The binder, an antibody Fv, covered a surface made mostly of β-strands on the Streptococcus UPF0298 protein STRMA_0193. Tyrosine, leucine and isoleucine side chains shared this surface with polar and charged ones, and a few loop residues completed it.

Target sequence: MKTQKRLGLAVYLYYNRDARKLNKYGEILYHSRRMRYLIIYLNQEQSEEVINEIKHLKFVKEVLPSYLDDIDQNFVGNLTR

Starting design: VH: QVQLVQSGAEVKKPGASVKVSCKGSGYTSSHDLYHWVRQAPGQRLEWIGEIFDRDLEAKYNQKFKGRVTLTVDISASTAYMELSSLRSEDTAVYYCARHHLLWHELVAFEIWGQGTLVTVSS VL: DVVMTQSPLSLPVTPGEPASISCRSSQSLVRSSGNTTLNWYLQKPGQSPQLLINGASNRASGVPDRFSGSGSGTDFTLKISRVEAEDVGVYYCMQGTQLPYTFGQGTKVEIK

Computed backbone of the complex, before any changes:
Amino acid sequence: MKTQKRLGLAVYLYYNRDARKLNKYGEILYHSRRMRYLIIYLNQEQSEEVINEIKHLKFVKEVLPSYLDDIDQNFVGNLTR
Amino acid sequence: QVQLVQSGAEVKKPGASVKVSCKGSGYTSSHDLYHWVRQAPGQRLEWIGEIFDRDLEAKYNQKFKGRVTLTVDISASTAYMELSSLRSEDTAVYYCARHHLLWHELVAFEIWGQGTLVTVSS
Amino acid sequence: DVVMTQSPLSLPVTPGEPASISCRSSQSLVRSSGNTTLNWYLQKPGQSPQLLINGASNRASGVPDRFSGSGSGTDFTLKISRVEAEDVGVYYCMQGTQLPYTFGQGTKVEIK
């Protein structure tokens, strides 16, 4: 049985209007207008290249967390600490 | 063990308000949407709204907008739903449910509270 | 609002027999990404709902493989290959594509 690995990213924006520009990368599951960030699931499991591309977009302020391989299985290494 | 434990049953008169709590335990990170869903006797499930524990922003079913307020006390890992101007039609079991945005492909309510019966009668 | 319509609303079954539940949406549940946001929940007597299927066809953790979901667009099916006594309860489909999220009427599965 194949275990599916999925990458959800929190992407911070300088402006909310730029959120739609991320639709080509994946599924936007949530957009926080107050905090100017969104949660996106990437279209492809080969995500490292895409994550780096998103990080370097001029309208993207920050991407957190940048590497999520083990998060689906276990909540250790709390991201908010 | 992830679980949601809700406050106990309430009996209210029309025009009053009720506040139901939903305490989460058994997890160490946030990025959770807390959803509220109700079920009147013999009726289908009805989504009330959601609140994201990270930005504290709520979205509401328009049917309830103006009467419902969702909040989260992050330090207590507790979500709250307050419904005001109660009517007899609001008699239902109220559930909280959790949707973790980083671990799920799509919208899914994997963990549910046990439900809170709210009875509105004169 | 997206209207979710289930059939049948009542489904008496004999243990060991298959069961099939239909769910139809008033609008496509395919998101712009191509993903489908259709869930199935089971509410056993006296219990909270529990997730069975997400994404139309993906079984949730711990759900036996006798449960399977299929369909796309506006027409979806939940199948139970061999109904067991513990499978009794009310089955709901739910769309998670547009707010407000909406549920079907429920299909009561019971042993006859």

All structures and binding effects were computed rather than measured, so any of them may be mistaken. Numbering runs sequentially along each chain, with antibody residues marked heavy or light.

## Variant 1: heavy 103, light 37

Predicted affinity rose with heavy Trp103Lys/light Thr37Tyr. The starting design had no reliable placement on the target, so there were no earlier contacts to compare. In the variant, the lysine in CDR-H3 made a backbone hydrogen bond to target Tyr41, while the tyrosine in CDR-L1 lay against target Glu27 and hydrogen-bonded to it.

Tyrosine carries its hydroxyl much farther out than threonine, which may have brought the carboxylate within reach, although neither replacement could be credited alone. This variant became the running best.

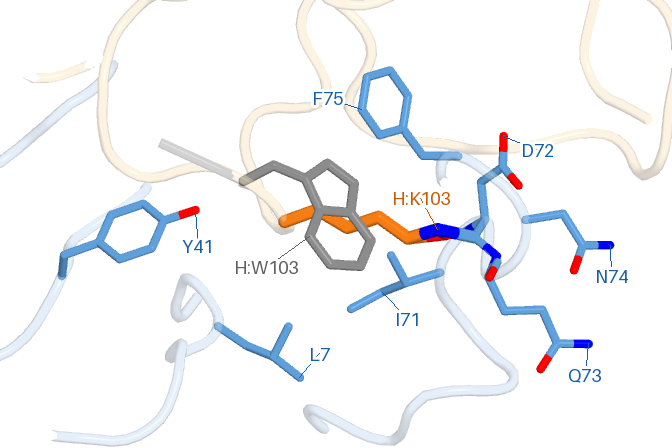
Heavy Trp103Lys, with the old side chain gray, the new one orange, and target residues including Leu7, Tyr41 and Ile71 blue. The close-ups each come from a single predicted structure, whose polar contacts are dashed; only those that persist from model to model count as bonds in the text.

## Variant 2: heavy 52 and 99, light 31

Heavy Phe52Lys/heavy His99Ile/light Arg31His was expected to hurt binding badly. In the running best, heavy Phe52 in CDR-H2 rested against target Tyr30 and Tyr37, heavy His99 grazed target Leu29, and light Arg31 formed a salt bridge with target Glu27.

The variant could not be placed with confidence. Plausibly, a charged lysine suited the aromatic patch poorly, and a shorter, mostly neutral histidine could not stand in for arginine.

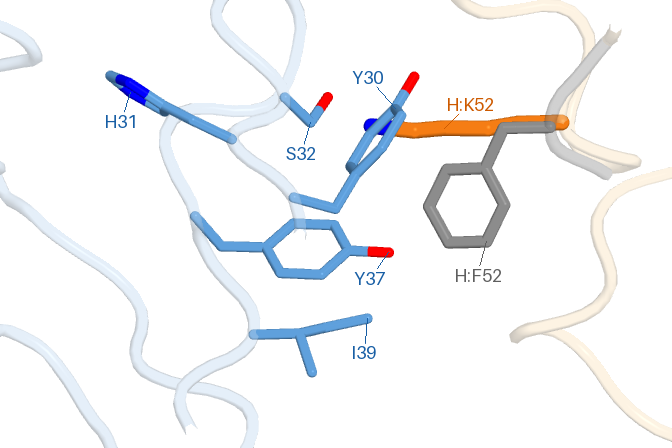
Heavy Phe52Lys, laid onto the earlier design's pose, near target Tyr30, Tyr37 and Ile39.

## Variant 3: heavy 103

Heavy Lys103Gln left predicted affinity about where it was. Glutamine kept the backbone hydrogen bond to target Tyr41 and added packing against target Ile71. Elsewhere, heavy Ser30 and His100 gained hydrogen bonds to target Asp70, while heavy Leu33 lost contact with target Tyr30.

A backbone bond needs no particular side chain, and the lysine's charge seemed dispensable. Variant 1 remained the running best.

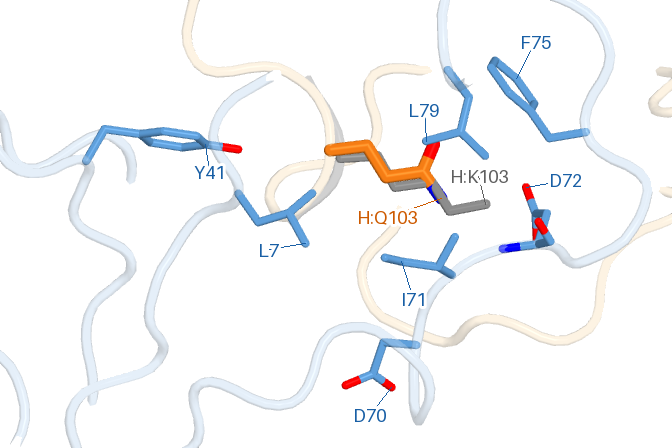
Heavy Lys103Gln with target residues including Tyr41, Asp70 and Ile71.

## Variant 4: heavy 52 and 55, light 33

With heavy Phe52Val/heavy Asp55Asn/light Ser33Gln, predicted affinity fell. Heavy Asp55 in CDR-H2 had hydrogen-bonded to target Tyr30 and Ser32, touched target Met35, and made a backbone bond to target Arg34. Light Ser33 in CDR-L1 had hydrogen-bonded to target Glu27.

No dependable pose emerged. Valine lacks the ring that had met the target tyrosines, asparagine is a weaker hydrogen-bond acceptor than aspartate, and glutamine is longer than serine. Any of these differences could have contributed.

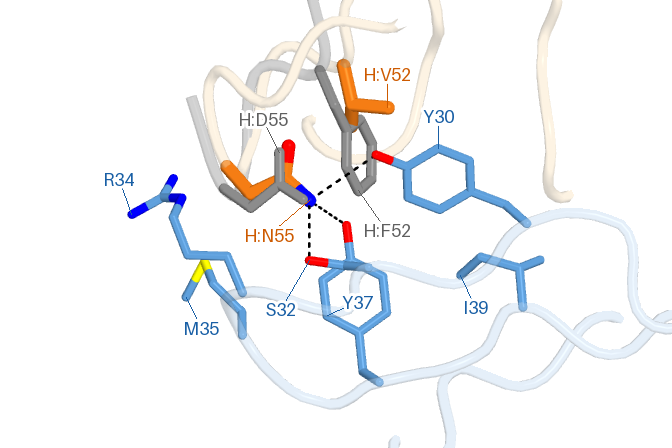
Heavy Asp55Asn and Phe52Val beside target Tyr30, Ser32, Met35 and Tyr37.

## Variant 5: heavy 111, light 33

Predicted affinity fell sharply for heavy Ile111Gln/light Ser33Asp. Heavy Ile111, at the end of CDR-H3, had made no lasting target contact, whereas light Ser33 had sat against target Glu27.

Aspartate would replace a hydrogen-bond donor with a negative charge beside another negative charge. Repulsion was a reasonable explanation, but the variant gave no trustworthy pose, and an indirect effect of the heavy replacement remained possible.

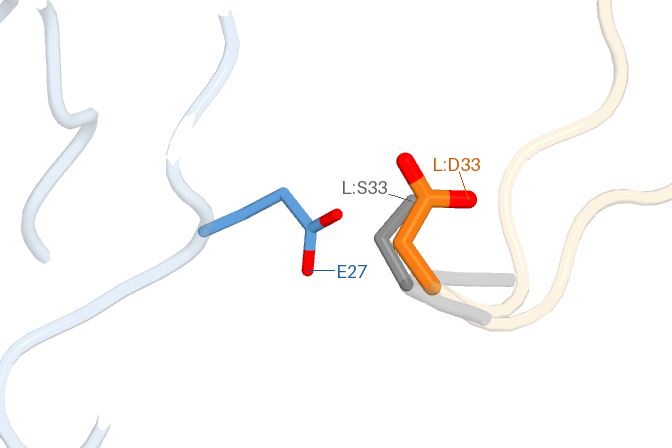
Light Ser33Asp and target Glu27.

## Variant 6: heavy 50 and 56, light 33

The combination heavy Glu50Met/heavy Leu56Thr/light Ser33Asp was expected to hurt. The two CDR-H2 residues had only brushed target Tyr30 and Arg34, respectively, and the variant's placement was uncertain. A second setback involving light Ser33Asp fitted the idea of repulsion from target Glu27, without isolating it.

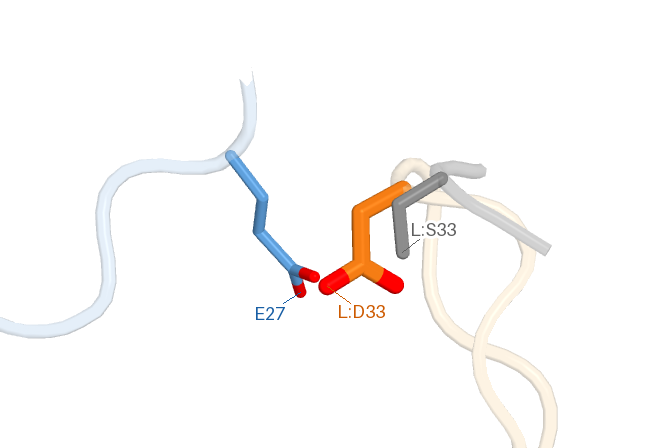
Light Ser33Asp, laid onto the earlier design's pose, next to target Glu27.

## Variant 7: light 61

Light Ser61Asp made no appreciable difference to predicted affinity. The serine in CDR-L2 had no steady partner, while the aspartate formed a salt bridge with target Lys5. The pose shifted, and heavy Lys103 came against target Leu68.

An exposed salt bridge often barely repays the cost of drawing both charges away from water, which may have been the case here. The replacement was not kept.

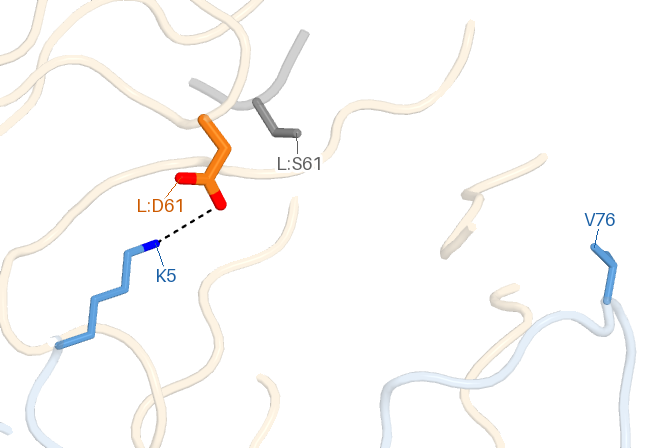
Light Ser61Asp with target Lys5 and Val76.

## Variant 8: heavy 55 and 101

Heavy Asp55Tyr/heavy Leu101Trp brought a steep fall in predicted affinity. Heavy Leu101 in CDR-H3 had nestled among target Leu29, Tyr30 and Ile39, with a backbone hydrogen bond to target Tyr41.

The variant had no reliable pose. Tryptophan is hydrophobic too, but may have been too large for that space, while tyrosine at heavy 55 probably disrupted the aspartate's hydrogen bonds.

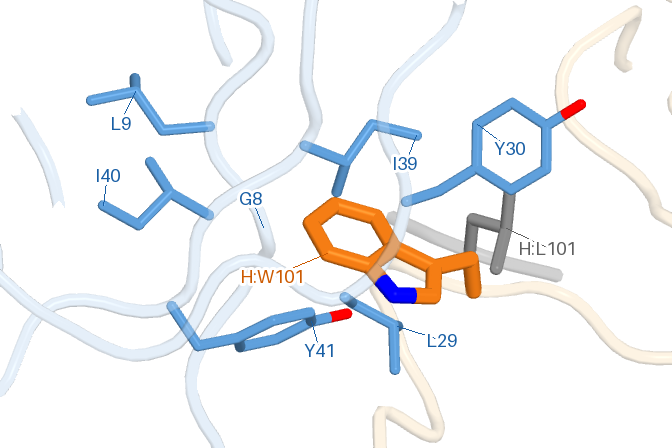
Heavy Leu101Trp, laid onto the earlier design's pose, among target Leu29, Tyr30, Ile39 and Tyr41.

## Variant 9: heavy 31

Heavy His31Met was expected to help binding. The histidine in CDR-H1 had leaned on target Tyr37, whereas methionine only skimmed target Ile39 and Ser66. As the pose shifted, heavy Asp55 traded its hydrogen bonds to target Tyr30 and Ser32 for one to target Tyr37. Heavy Glu57 took up target Ser32, and heavy Phe52 lost touch with target Tyr37.

Methionine's own faint contacts hardly explained the gain, which may have come from the rearrangement. This variant became the running best.

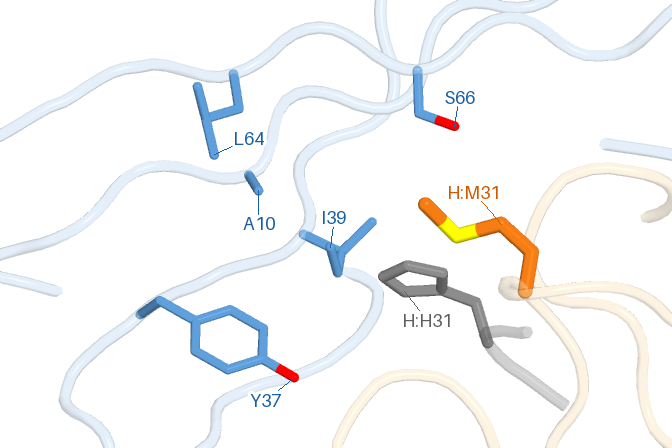
Heavy His31Met near target Tyr37, Ile39 and Ser66.

## Variant 10: heavy 105

Predicted affinity rose greatly with heavy Glu105Pro. The glutamate in CDR-H3 had made only glancing contact with target Arg6, Glu27 and Leu29. Proline settled against target Leu29 and Leu79. In the shifted pose, heavy Leu102 reached target Leu7, heavy Leu106 met target Leu79, and heavy Phe52 regained target Tyr37.

Proline may have helped by offering nonpolar surface to the leucines, by stiffening the loop, or by removing a negative charge near target Glu27. It was carried forward in the running best.

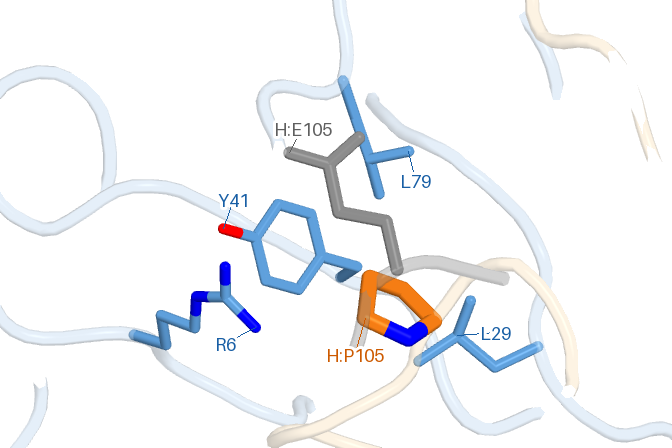
Heavy Glu105Pro, with the old binder laid onto the new pose, near target Arg6, Leu29, Tyr41 and Leu79.

## Variant 11: heavy 59, light 37

For heavy Lys59Ile/light Tyr37His, predicted affinity fell a long way. Isoleucine in CDR-H2 still lay against target Tyr30 but, having no amino group, lost the lysine's hydrogen bond to the backbone of target His31. Light His37 kept a hydrogen bond to target Glu27.

The pose moved, parting heavy Met31, Leu102 and Pro105 from target Ile39, Leu7 and Leu79, respectively. Either the missing bond or histidine's shorter reach could have drawn the binder out of position.

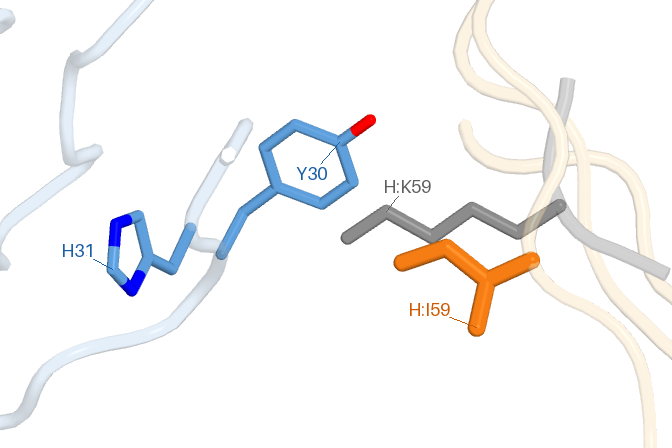
Heavy Lys59Ile beside target Tyr30 and His31.

## Variant 12: heavy 52, light 33

Heavy Phe52Tyr/light Ser33Gly was expected to hurt severely. Tyrosine stayed against target Tyr30 and Tyr37 and hydrogen-bonded to the latter, but lost target Ile39. Glycine held target Glu27 through a backbone bond.

Although the shifted pose added some contacts, heavy Arg54 lost its hydrogen bond to target Tyr12 and heavy Asp55 lost its bond to target Tyr37. The new hydroxyl may have competed with that aspartate, or glycine may have loosened CDR-L1.

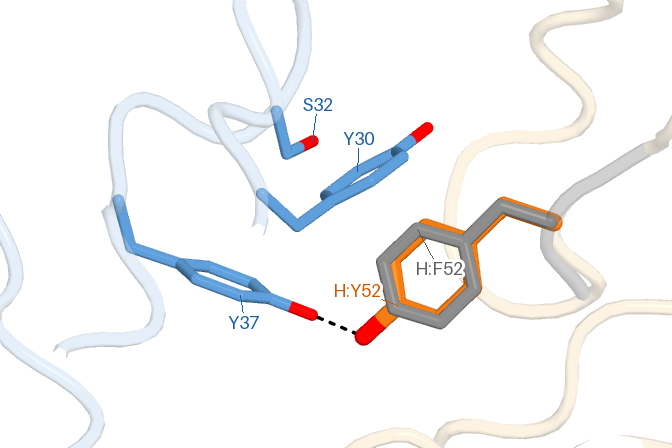
Heavy Phe52Tyr, with the old binder laid onto the new pose, beside target Tyr30, Ser32 and Tyr37.

## Variant 13: heavy 52

On its own, heavy Phe52Leu made predicted affinity fall sharply. Phenylalanine had contacted target Tyr30, Tyr37 and Ile39, and with leucine the complex could not be modelled confidently. Hydrophobicity alone seemed insufficient. A need for a flat, nonpolar ring would also fit the variants carrying lysine, valine and tyrosine here.

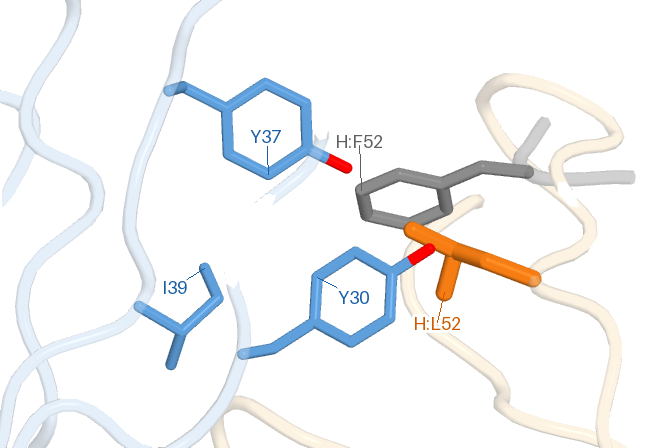
Heavy Phe52Leu among target Tyr30, Tyr37 and Ile39.

## Variant 14: heavy 55

A large fall in predicted affinity followed heavy Asp55Trp. Aspartate had fitted against target Met35 and Tyr37, hydrogen-bonding to the tyrosine, and the variant found no convincing pose. Together with the asparagine and tyrosine variants, this suggested that the position needed a compact carboxylate.

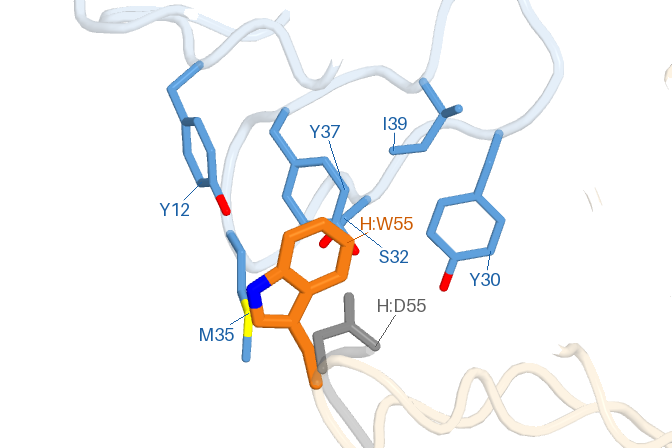
Heavy Asp55Trp, laid onto the earlier design's pose, near target Tyr30, Met35 and Tyr37.

## Variant 15: heavy 33, 53 and 106

With heavy Leu33Phe/heavy Asp53Val/heavy Leu106Thr, predicted affinity rose. Phenylalanine in CDR-H1 lay against target Tyr30, as leucine had. Heavy 53 had no steady contact before or after, and threonine at heavy 106 gave up target Leu79.

The pose shifted, restoring the hydrogen bond from heavy Asp55 to target Tyr30 and moving the backbone bond of heavy Leu102 from target Arg6 to Tyr41. Heavy Phe52 lost target Tyr37 and Ile39. Aromatic packing at heavy 33 may have helped, but the contacts did not single out a cause. All three replacements were kept.

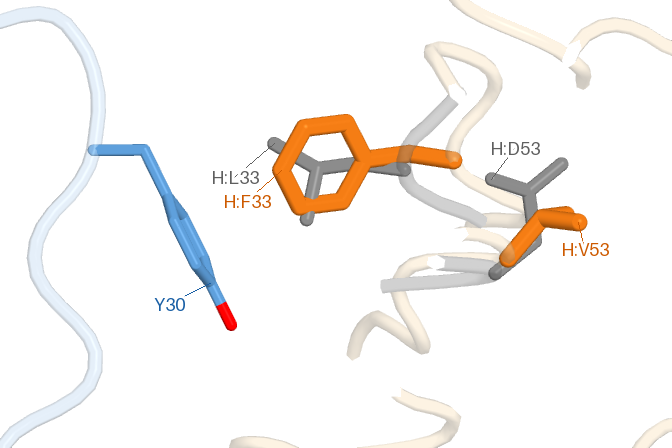
Heavy Leu33Phe and Asp53Val with target Tyr30.

## The overall best and what the predictions favored

Variant 15 was the overall best, with predicted affinity far above that of the starting design. It carried heavy His31Met/Leu33Phe/Asp53Val/Trp103Lys/Glu105Pro/Leu106Thr and light Thr37Tyr.

Final design: VH: QVQLVQSGAEVKKPGASVKVSCKGSGYTSSMDFYHWVRQAPGQRLEWIGEIFVRDLEAKYNQKFKGRVTLTVDISASTAYMELSSLRSEDTAVYYCARHHLLKHPTVAFEIWGQGTLVTVSS VL: DVVMTQSPLSLPVTPGEPASISCRSSQSLVRSSGNTYLNWYLQKPGQSPQLLINGASNRASGVPDRFSGSGSGTDFTLKISRVEAEDVGVYYCMQGTQLPYTFGQGTKVEIK

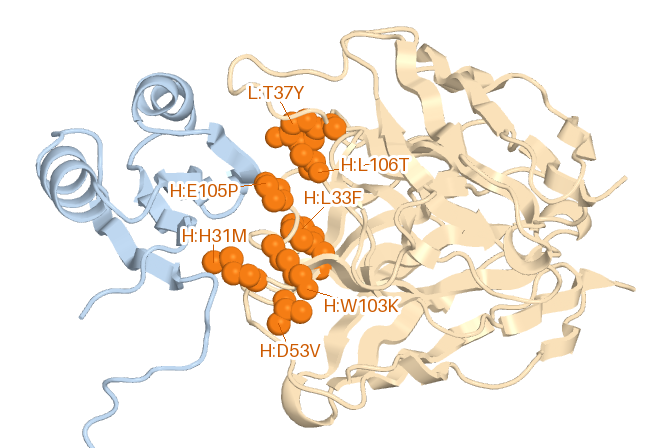
The whole final complex, with the target pale blue, the binder pale orange, and side chains that differ from the start as orange spheres.

In CDR-H3, the predictions favored nonpolar side chains of moderate size: heavy Leu101 against target Leu29 and Ile39, heavy Leu102 against target Leu7, Gly8, Tyr41 and Leu68, and heavy Pro105 against target Leu29 and Tyr41. That proline gave the largest predicted gain from a single replacement. Heavy 103 accepted lysine or glutamine, and in CDR-H1, heavy 31 did better with methionine than histidine.

Around target Tyr30, the favored arrangement was phenylalanine at heavy 52 and, less certainly, at heavy 33, bordered by polar partners. Heavy Asp55 bonded to target Tyr30 and Tyr37, heavy Arg54 to target Tyr12, heavy Glu57 to target Ser32 and Arg34, and heavy Lys59 to the backbone of target His31. Target Glu27 was met by a positive charge and hydrogen-bond donors, from light Arg31, Ser33, Asn35 and Tyr37.

The predictions argued most directly against removing the ring at heavy 52 or putting a bulky residue at heavy 55. On the weaker evidence of combined replacements, they also disfavored enlarging heavy Leu101, losing the amino group of heavy Lys59, and placing an acid or removing the positive charge beside target Glu27.